# A nanobody against a PepSY domain protein

The starting design was a nanobody of 124 residues, modelled against a PepSY domain-containing protein from Alphaproteobacteria.

Target sequence: MKKTLLAAIMMLAAVPAFAEPSCNPGAELTPIWQSIKTFEDEGGEVMSFKINGGGCYEIYGKVDGANMEVFFDPNTGEELDRIEA

Starting nanobody: QVQLQESGGGLVQAGGSLRLSCAASGRTLRHYAMGWFRQAPGKEREFVAAIRSGGAPLYDADSVKGRFAISRDNAKNTVYLQMNSLKPEDTAVYYCAAYRSGTRYFTEENVAYWGQGTQVTVSS

This is the structural model for those sequences.
Amino acid sequence: MKKTLLAAIMMLAAVPAFAEPSCNPGAELTPIWQSIKTFEDEGGEVMSFKINGGGCYEIYGKVDGANMEVFFDPNTGEELDRIEA
Amino acid sequence: QVQLQESGGGLVQAGGSLRLSCAASGRTLRHYAMGWFRQAPGKEREFVAAIRSGGAPLYDADSVKGRFAISRDNAKNTVYLQMNSLKPEDTAVYYCAAYRSGTRYFTEENVAYWGQGTQVTVSS
């Protein structure tokens, strides 16, 4: 027998939140090591790096004991946002 | 610890402009999402605007309606709120906020550090 759960459709849309950043990589990208070096110089521990689905450089790493997704603009190498994983 | 100090508040005529500043000491703000809240007498403190570490802004659309602009200068460790076309209903104490690192939601419970507030009074 299938279990059917009715989803409660309620008013959660008013909470202020950012979506993950979107990037638009250009013809010449900053070196990926620049973002990694910046993150490590500030005490971060890199666990993985990728160019994500939004086109940003993304470091998954540890900062002060928390797992963090940190986003960089591939055109400038500057940090755009960080989100606790 | 971080200390946040607001400035730039005061009395202004309706239709006027003010620029609020929030200077931080003790720690760089560059990895923090930052925000502004306000509290009118007898009302709950409400969200006004937030800004990502990379500078992308978020506004409370109903109250702001394109009249306010949040910005940051990480070299000066300072966040700004430019307020234009001010109305008497913008009268409130304005608070600078630094959110805990990595938050997705910019509600009061995710604020790690508050400023002391600066009074903005808009006369009719």

Every structure here was predicted, and each mutation's effect was inferred from calculation rather than measured. Numbering runs sequentially along each chain, not by an antibody scheme, and residues are the binder's unless assigned to the target.

The nanobody sat mainly across a largely nonpolar loop, target V15 to P21, and a highly charged strand region, target E79 to E84. CDR2 and CDR3 each touched both, while CDR1 reached the strand region and a helix at target E42.

## Along the target's strand

Trial 1 combined S53H in CDR2 with G102E in CDR3. S53 had hydrogen-bonded to the backbone of target L80, and G102 had paired its backbone with that of target E84. The predicted effect was strongly negative, and the starting design stayed. No reliable pose emerged; perhaps larger side chains crowded these close approaches, though neither mutation could be blamed alone.

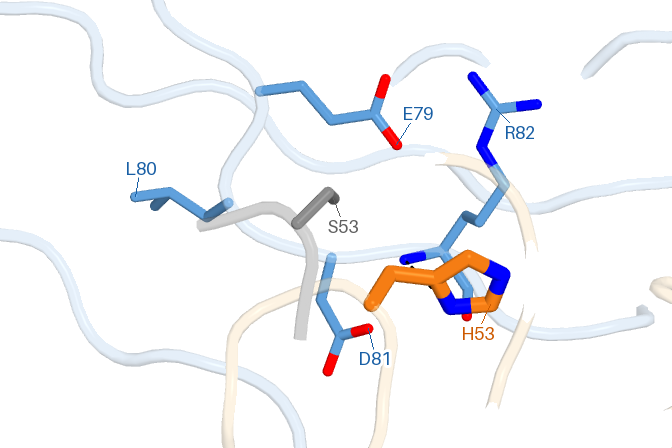
S53H beside target E79, L80, D81 and R82, with the old side chain gray, the new one orange and target residues blue. Throughout, dashed lines are the polar contacts of just the one model drawn; the text counts only contacts that most of the models share.

Trial 2 paired R52M with S53Y. Next to the serine's bond to target L80, R52 had rested against target F18, P21 and D81, forming a salt bridge with that aspartate and a hydrogen bond to the backbone of target A19. This variant badly underperformed in silico and was dropped. It could not be placed with confidence. Methionine cannot replace arginine's polar contacts, which may have contributed.

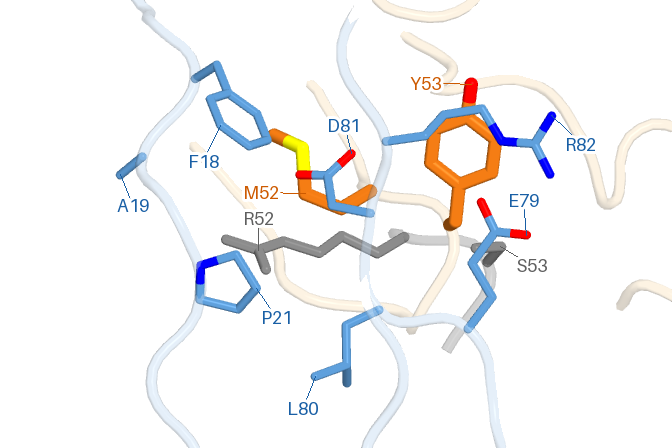
R52M and S53Y with target F18, A19, P21 and E79 to R82.

Trial 3 made one mutation, A33K, at a CDR1 alanine with no consistent target contact. The calculation favored it, and it became the best design so far. The lysine lay against target F18, formed a salt bridge with target D81 and hydrogen-bonded to the backbone of target R82. It probably suited a spot where loop meets strand, offering a hydrocarbon stem to the ring and a positive tip to the acid. Elsewhere, R104 gained a bond to the backbone of target E84, while F47, A50 and R52 gave up some packing on the target's loop.

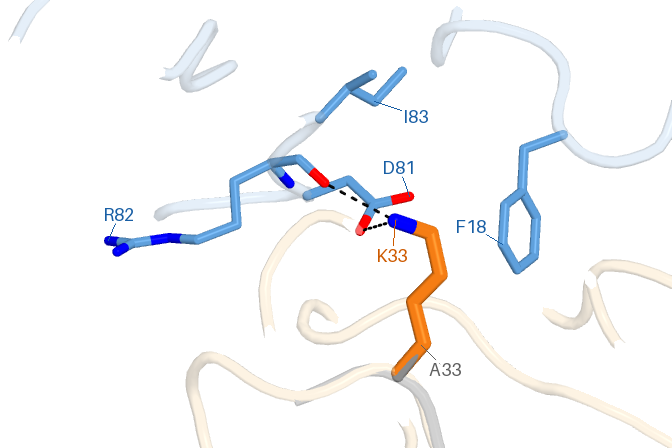
A33K with target F18, D81, R82 and I83, the old binder laid onto the new pose.

With K33 carried forward, trial 4 tested S53H and G102Y, again at the residues bonded to the backbones of target L80 and E84. The pair was heavily disfavored and was not kept. No dependable pose was available to explain it, but a plausible cause shared with trial 1 was that backbone pairing left little room at position 102. The histidine could also have been responsible.

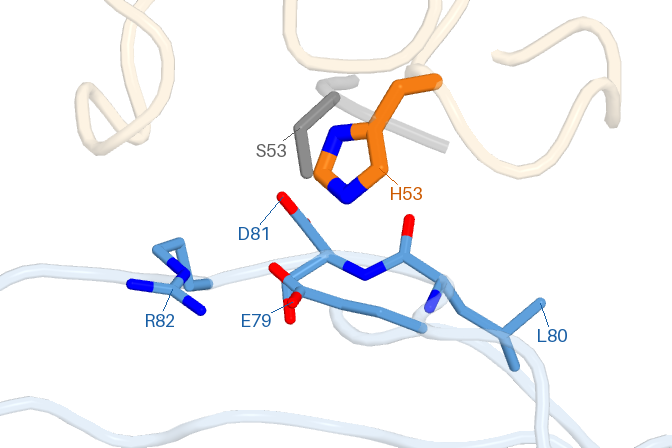
S53H near target E79, L80, D81 and R82.

Trial 5 introduced S101F in CDR3, where serine had only grazed target M68, R82 and E84. It fell far behind the best design so far in silico. The ring merely brushed target M68 and E84, although A50 and Y99 gained packing on target F18. The contacts did not explain so large a loss.

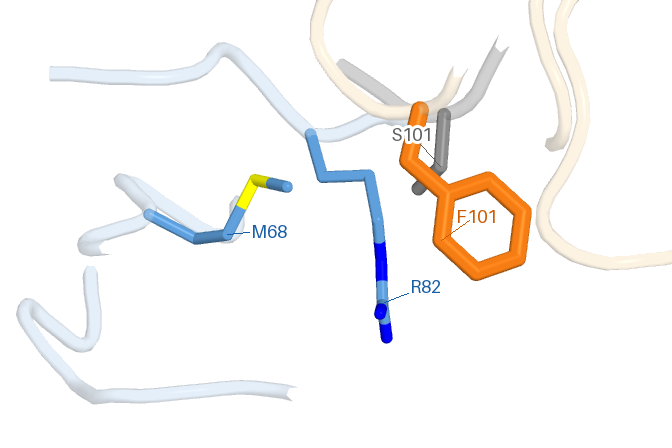
S101F with target M68 and R82.

Trial 6 brought together S53G and R104H. S53 had bonded to target L80, while R104 had spanned loop and strand, packing against target F18 and I83 and bonding to the backbones of target F18 and E84. The predicted effect was negative, so both were discarded. Glycine lost the serine's bond, and histidine kept the strand contacts but let go of target F18. The salt bridge from R30 to target E42 also vanished. Any of these losses might have mattered.

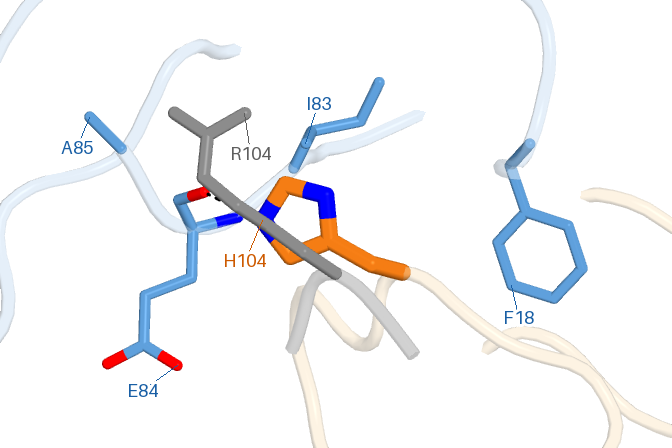
R104H with target F18, I83, E84 and A85.

In trial 7 the mutations were G54T and T107G. G54 had made a backbone hydrogen bond with target L80, and T107 had no regular partner. The calculation strongly disfavored this variant. Threonine still bonded to the backbone of target L80 and added packing, while G107 skimmed target V15. These contacts offered no clear cause, though CDR2 may have needed a backbone shape that glycine adopts more easily.

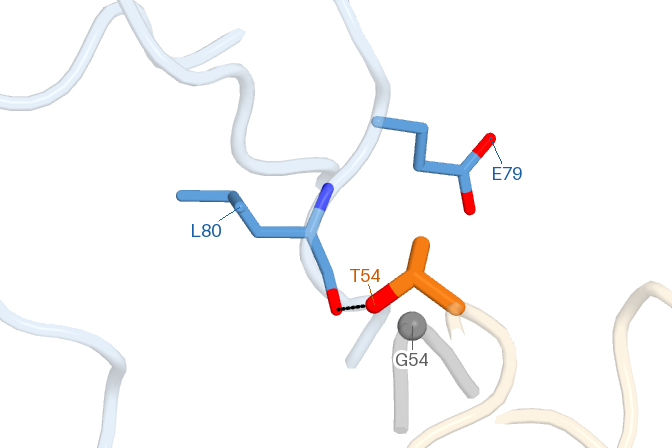
G54T beside target E79 and L80.

Trial 8 changed the same glycine with G54Y and added Y105W, at a CDR3 tyrosine that had leaned on target A17. The design underperformed in silico and was set aside. Y54 packed against target L80 without the backbone bond, and W105 covered target V15 and A17. Both replacements of G54 had thus added packing in designs that fared worse, suggesting a preference for glycine, although neither was tested alone.

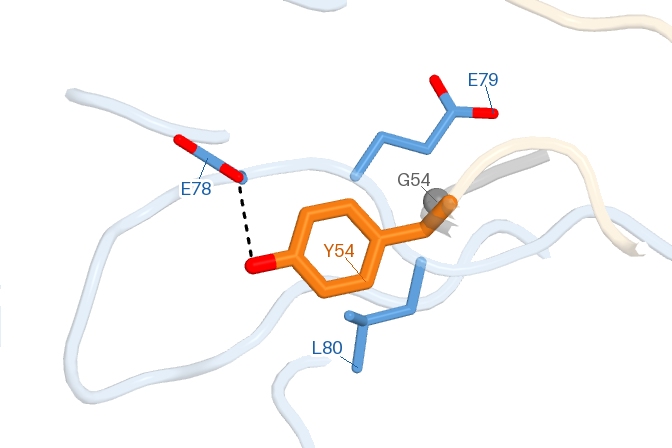
G54Y with target E78, E79 and L80.

## Around target F18

Trial 9 removed a hydroxyl group through Y59F, at a CDR2 position without a persistent target contact. The predicted effect was neutral, and the tyrosine was retained. Phenylalanine settled against target A17, but that small nonpolar contact apparently added little.

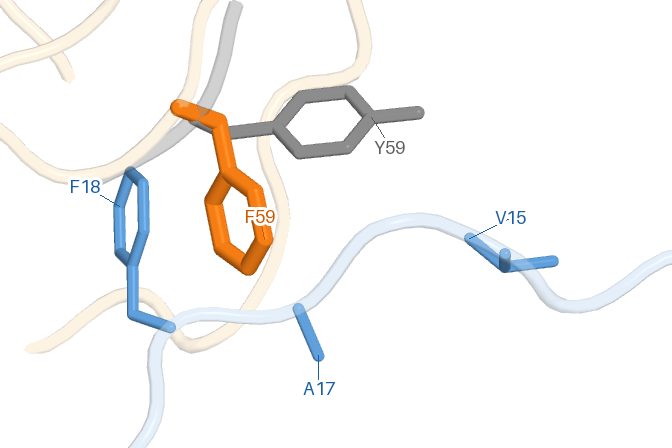
Y59F with target V15, A17 and F18.

Trial 10 repeated Y59F alongside R104Y, replacing the arginine that touched target F18, I83 and E84. Here the predicted effect was sharply negative. F59 found no lasting contact. Y104 packed against target A17 and I83 and kept the backbone bond with target F18, but lost the packing on that ring and the bond to target E84. R30 also parted from target E42. Since Y59F alone was neutral, R104Y was the likely cause. Neither histidine nor tyrosine seemed able to span loop and strand as the long, flexible arginine did.

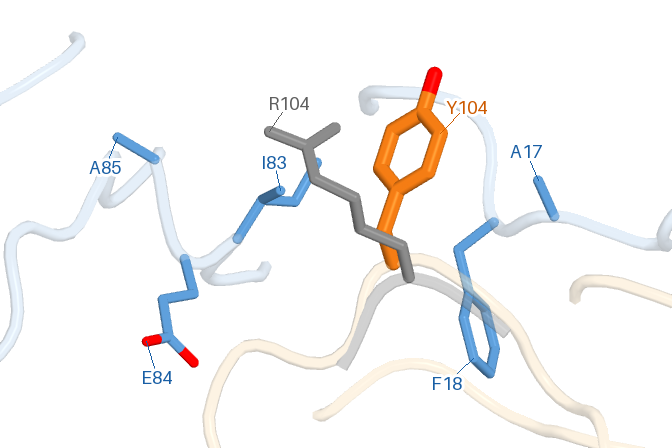
R104Y with target A17, F18, I83, E84 and A85.

Trial 11 combined the reversion K33A with T103S. The lysine had engaged target F18, D81 and R82, whereas T103 had only brushed target F18. The calculation disfavored the pair, and K33 stayed. Neither new residue held on to the target, and renewed loop packing by F47, R52 and L58 evidently did not compensate. Together with trial 3, this pointed to the lost lysine as the cause.

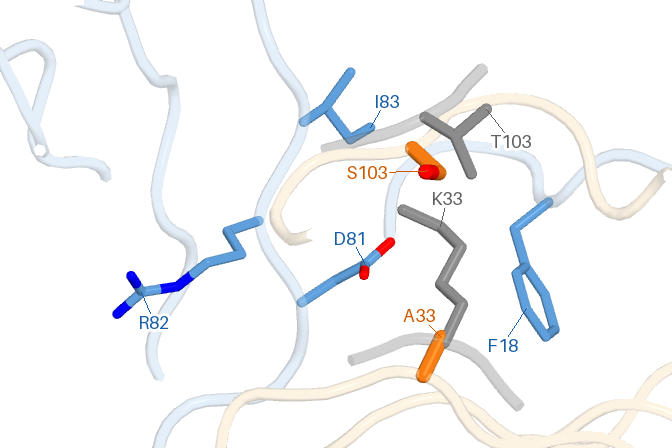
K33A and T103S with target F18, D81, R82 and I83.

Trial 12 tested F106K and E109D in CDR3. F106 had packed against target A17, while E109 had no stable contact. The variant underperformed by a wide margin in silico and was left behind. Its pose was too uncertain to read, but placing a charge beside the nonpolar loop was a plausible cost.

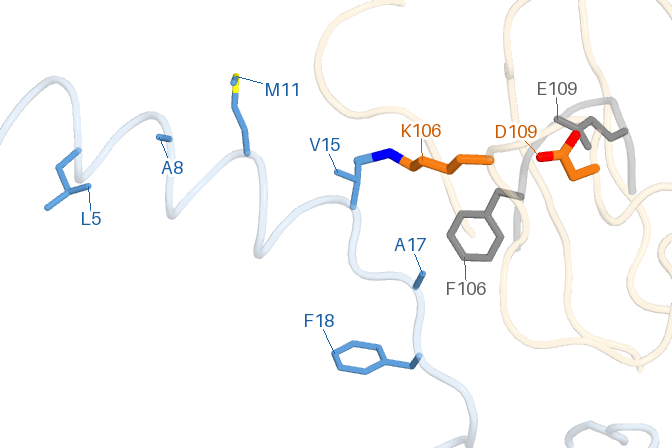
F106K and E109D with target L5, A8, M11, V15, A17 and F18.

## Across loop and strand

Trial 13 joined K33I to R104Y. Both old residues had linked target F18 to the strand, K33 at target D81 and R82, and R104 at target I83 and E84. The calculation weighed heavily against this variant and gave it no trustworthy pose. Isoleucine cannot form a salt bridge, which may have compounded the suspected cost of R104Y.

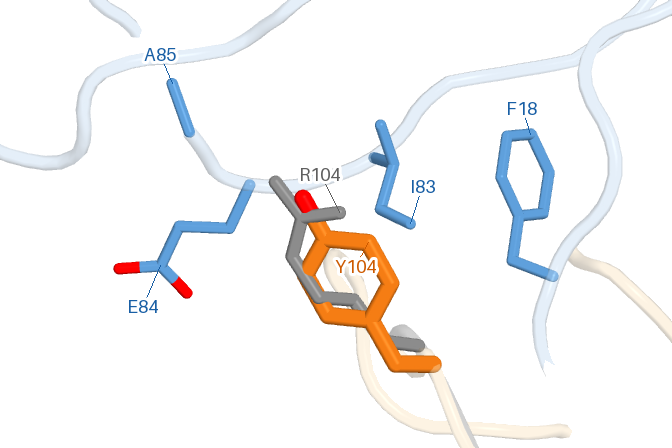
R104Y beside target F18, I83, E84 and A85.

Trial 14, still built on the A33K design, made S53F and F106Y. The serine had bonded to the backbone of target L80, and F106 had touched target A17. This pair outperformed the best design so far in silico and took its place. F53 spread over target E79 to R82, although G54 lost its backbone bond. Y106 packed along target P16, A17 and F18 and made a backbone bond with that proline. A50 and Y59 gained packing on target F18 as L58 lost it, and Y59 bonded to the backbone of target A19.

Broader aromatic packing probably helped, but the credit could not be divided. Position 53 could evidently hold a ring, so size alone there was unlikely to explain the earlier histidine and tyrosine results.

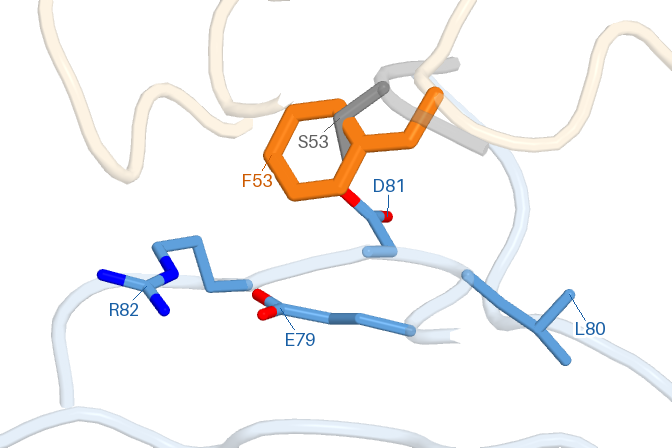
S53F with target E79, L80, D81 and R82.

Trial 15 applied F53S and L58G to that design. F53 had covered target E79 to R82, and L58 by then had no steady partner. The predicted effect was positive, and both mutations were carried forward. S53 and G54 regained their bonds to the backbone of target L80. R52 gained one to the backbone of target E20 but lost its salt bridge with target D81, against which K33 also stopped packing. G58 made no lasting contact. Glycine may have let CDR2 settle differently, though its effect could not be separated from the serine's return.

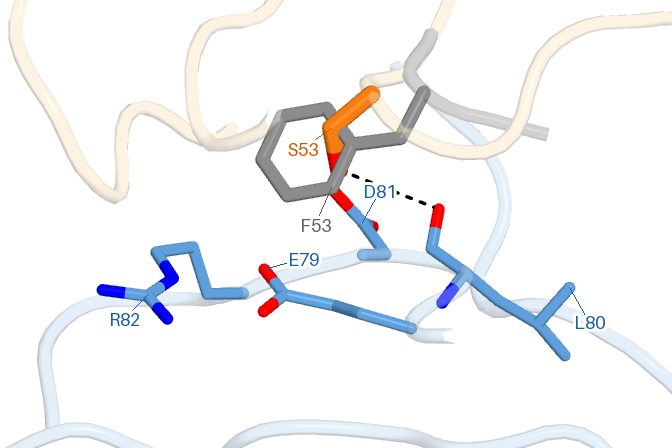
F53S with target E79, L80, D81 and R82.

Trial 16 paired R30K with Y105V. R30 had formed a salt bridge with target E42, and Y105 had rested on target V15 and A17. The calculation was essentially indifferent, so neither mutation was adopted. Lysine preserved the salt bridge and valine packed against target P16 and A17, suggesting that a positive charge and a nonpolar surface were enough at these respective positions.

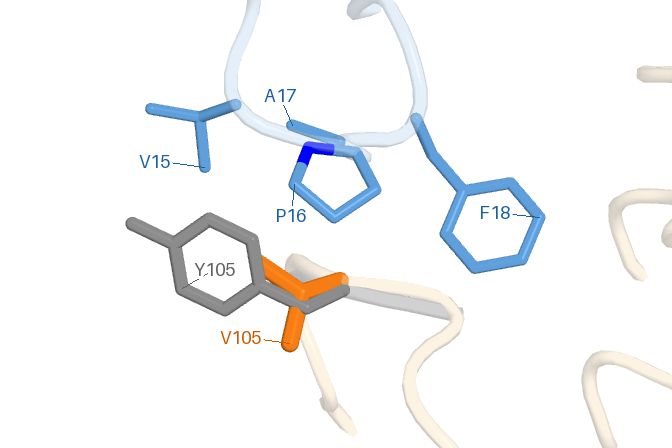
Y105V with target V15, P16, A17 and F18.

## The whole interface

The best design overall came from trial 15 and differed from the start by A33K, L58G and F106Y. It far outperformed the starting design in silico, and its interface was predicted with confidence.

Final nanobody: QVQLQESGGGLVQAGGSLRLSCAASGRTLRHYKMGWFRQAPGKEREFVAAIRSGGAPGYDADSVKGRFAISRDNAKNTVYLQMNSLKPEDTAVYYCAAYRSGTRYYTEENVAYWGQGTQVTVSS

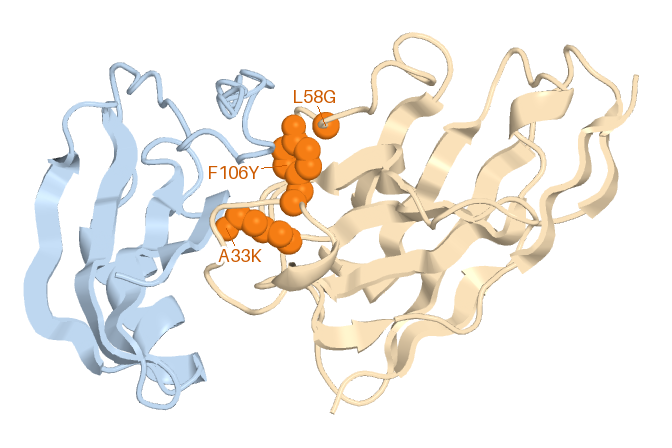
The whole final complex, with the target pale blue, the binder pale orange and side chains that differ from the start as orange spheres.

The predictions favored a binder that held the target's nonpolar loop and charged strand together. The clearest evidence was for long, positive side chains between them: K33 linking target F18 to target D81, and R104 reaching from target F18 to target I83 and E84. Along the loop, the favored design used aromatic packing from Y59, Y99 and Y106, joined by A50 and R52, while position 105 accepted tyrosine or valine. The target's acids were met by R100 at target E84, H31 at target E42 and E79, and either arginine or lysine at position 30 for target E42.

Along the strand, the predictions favored small residues that hydrogen-bonded to the target's backbone, namely S53, G54 and G102, although phenylalanine was also accommodated at 53. They argued against phenylalanine at 101 and against replacing K33 or R104. More tentatively, because those mutations came only in pairs, they also argued against removing R52, enlarging G54 or G102, or putting a charge at 106.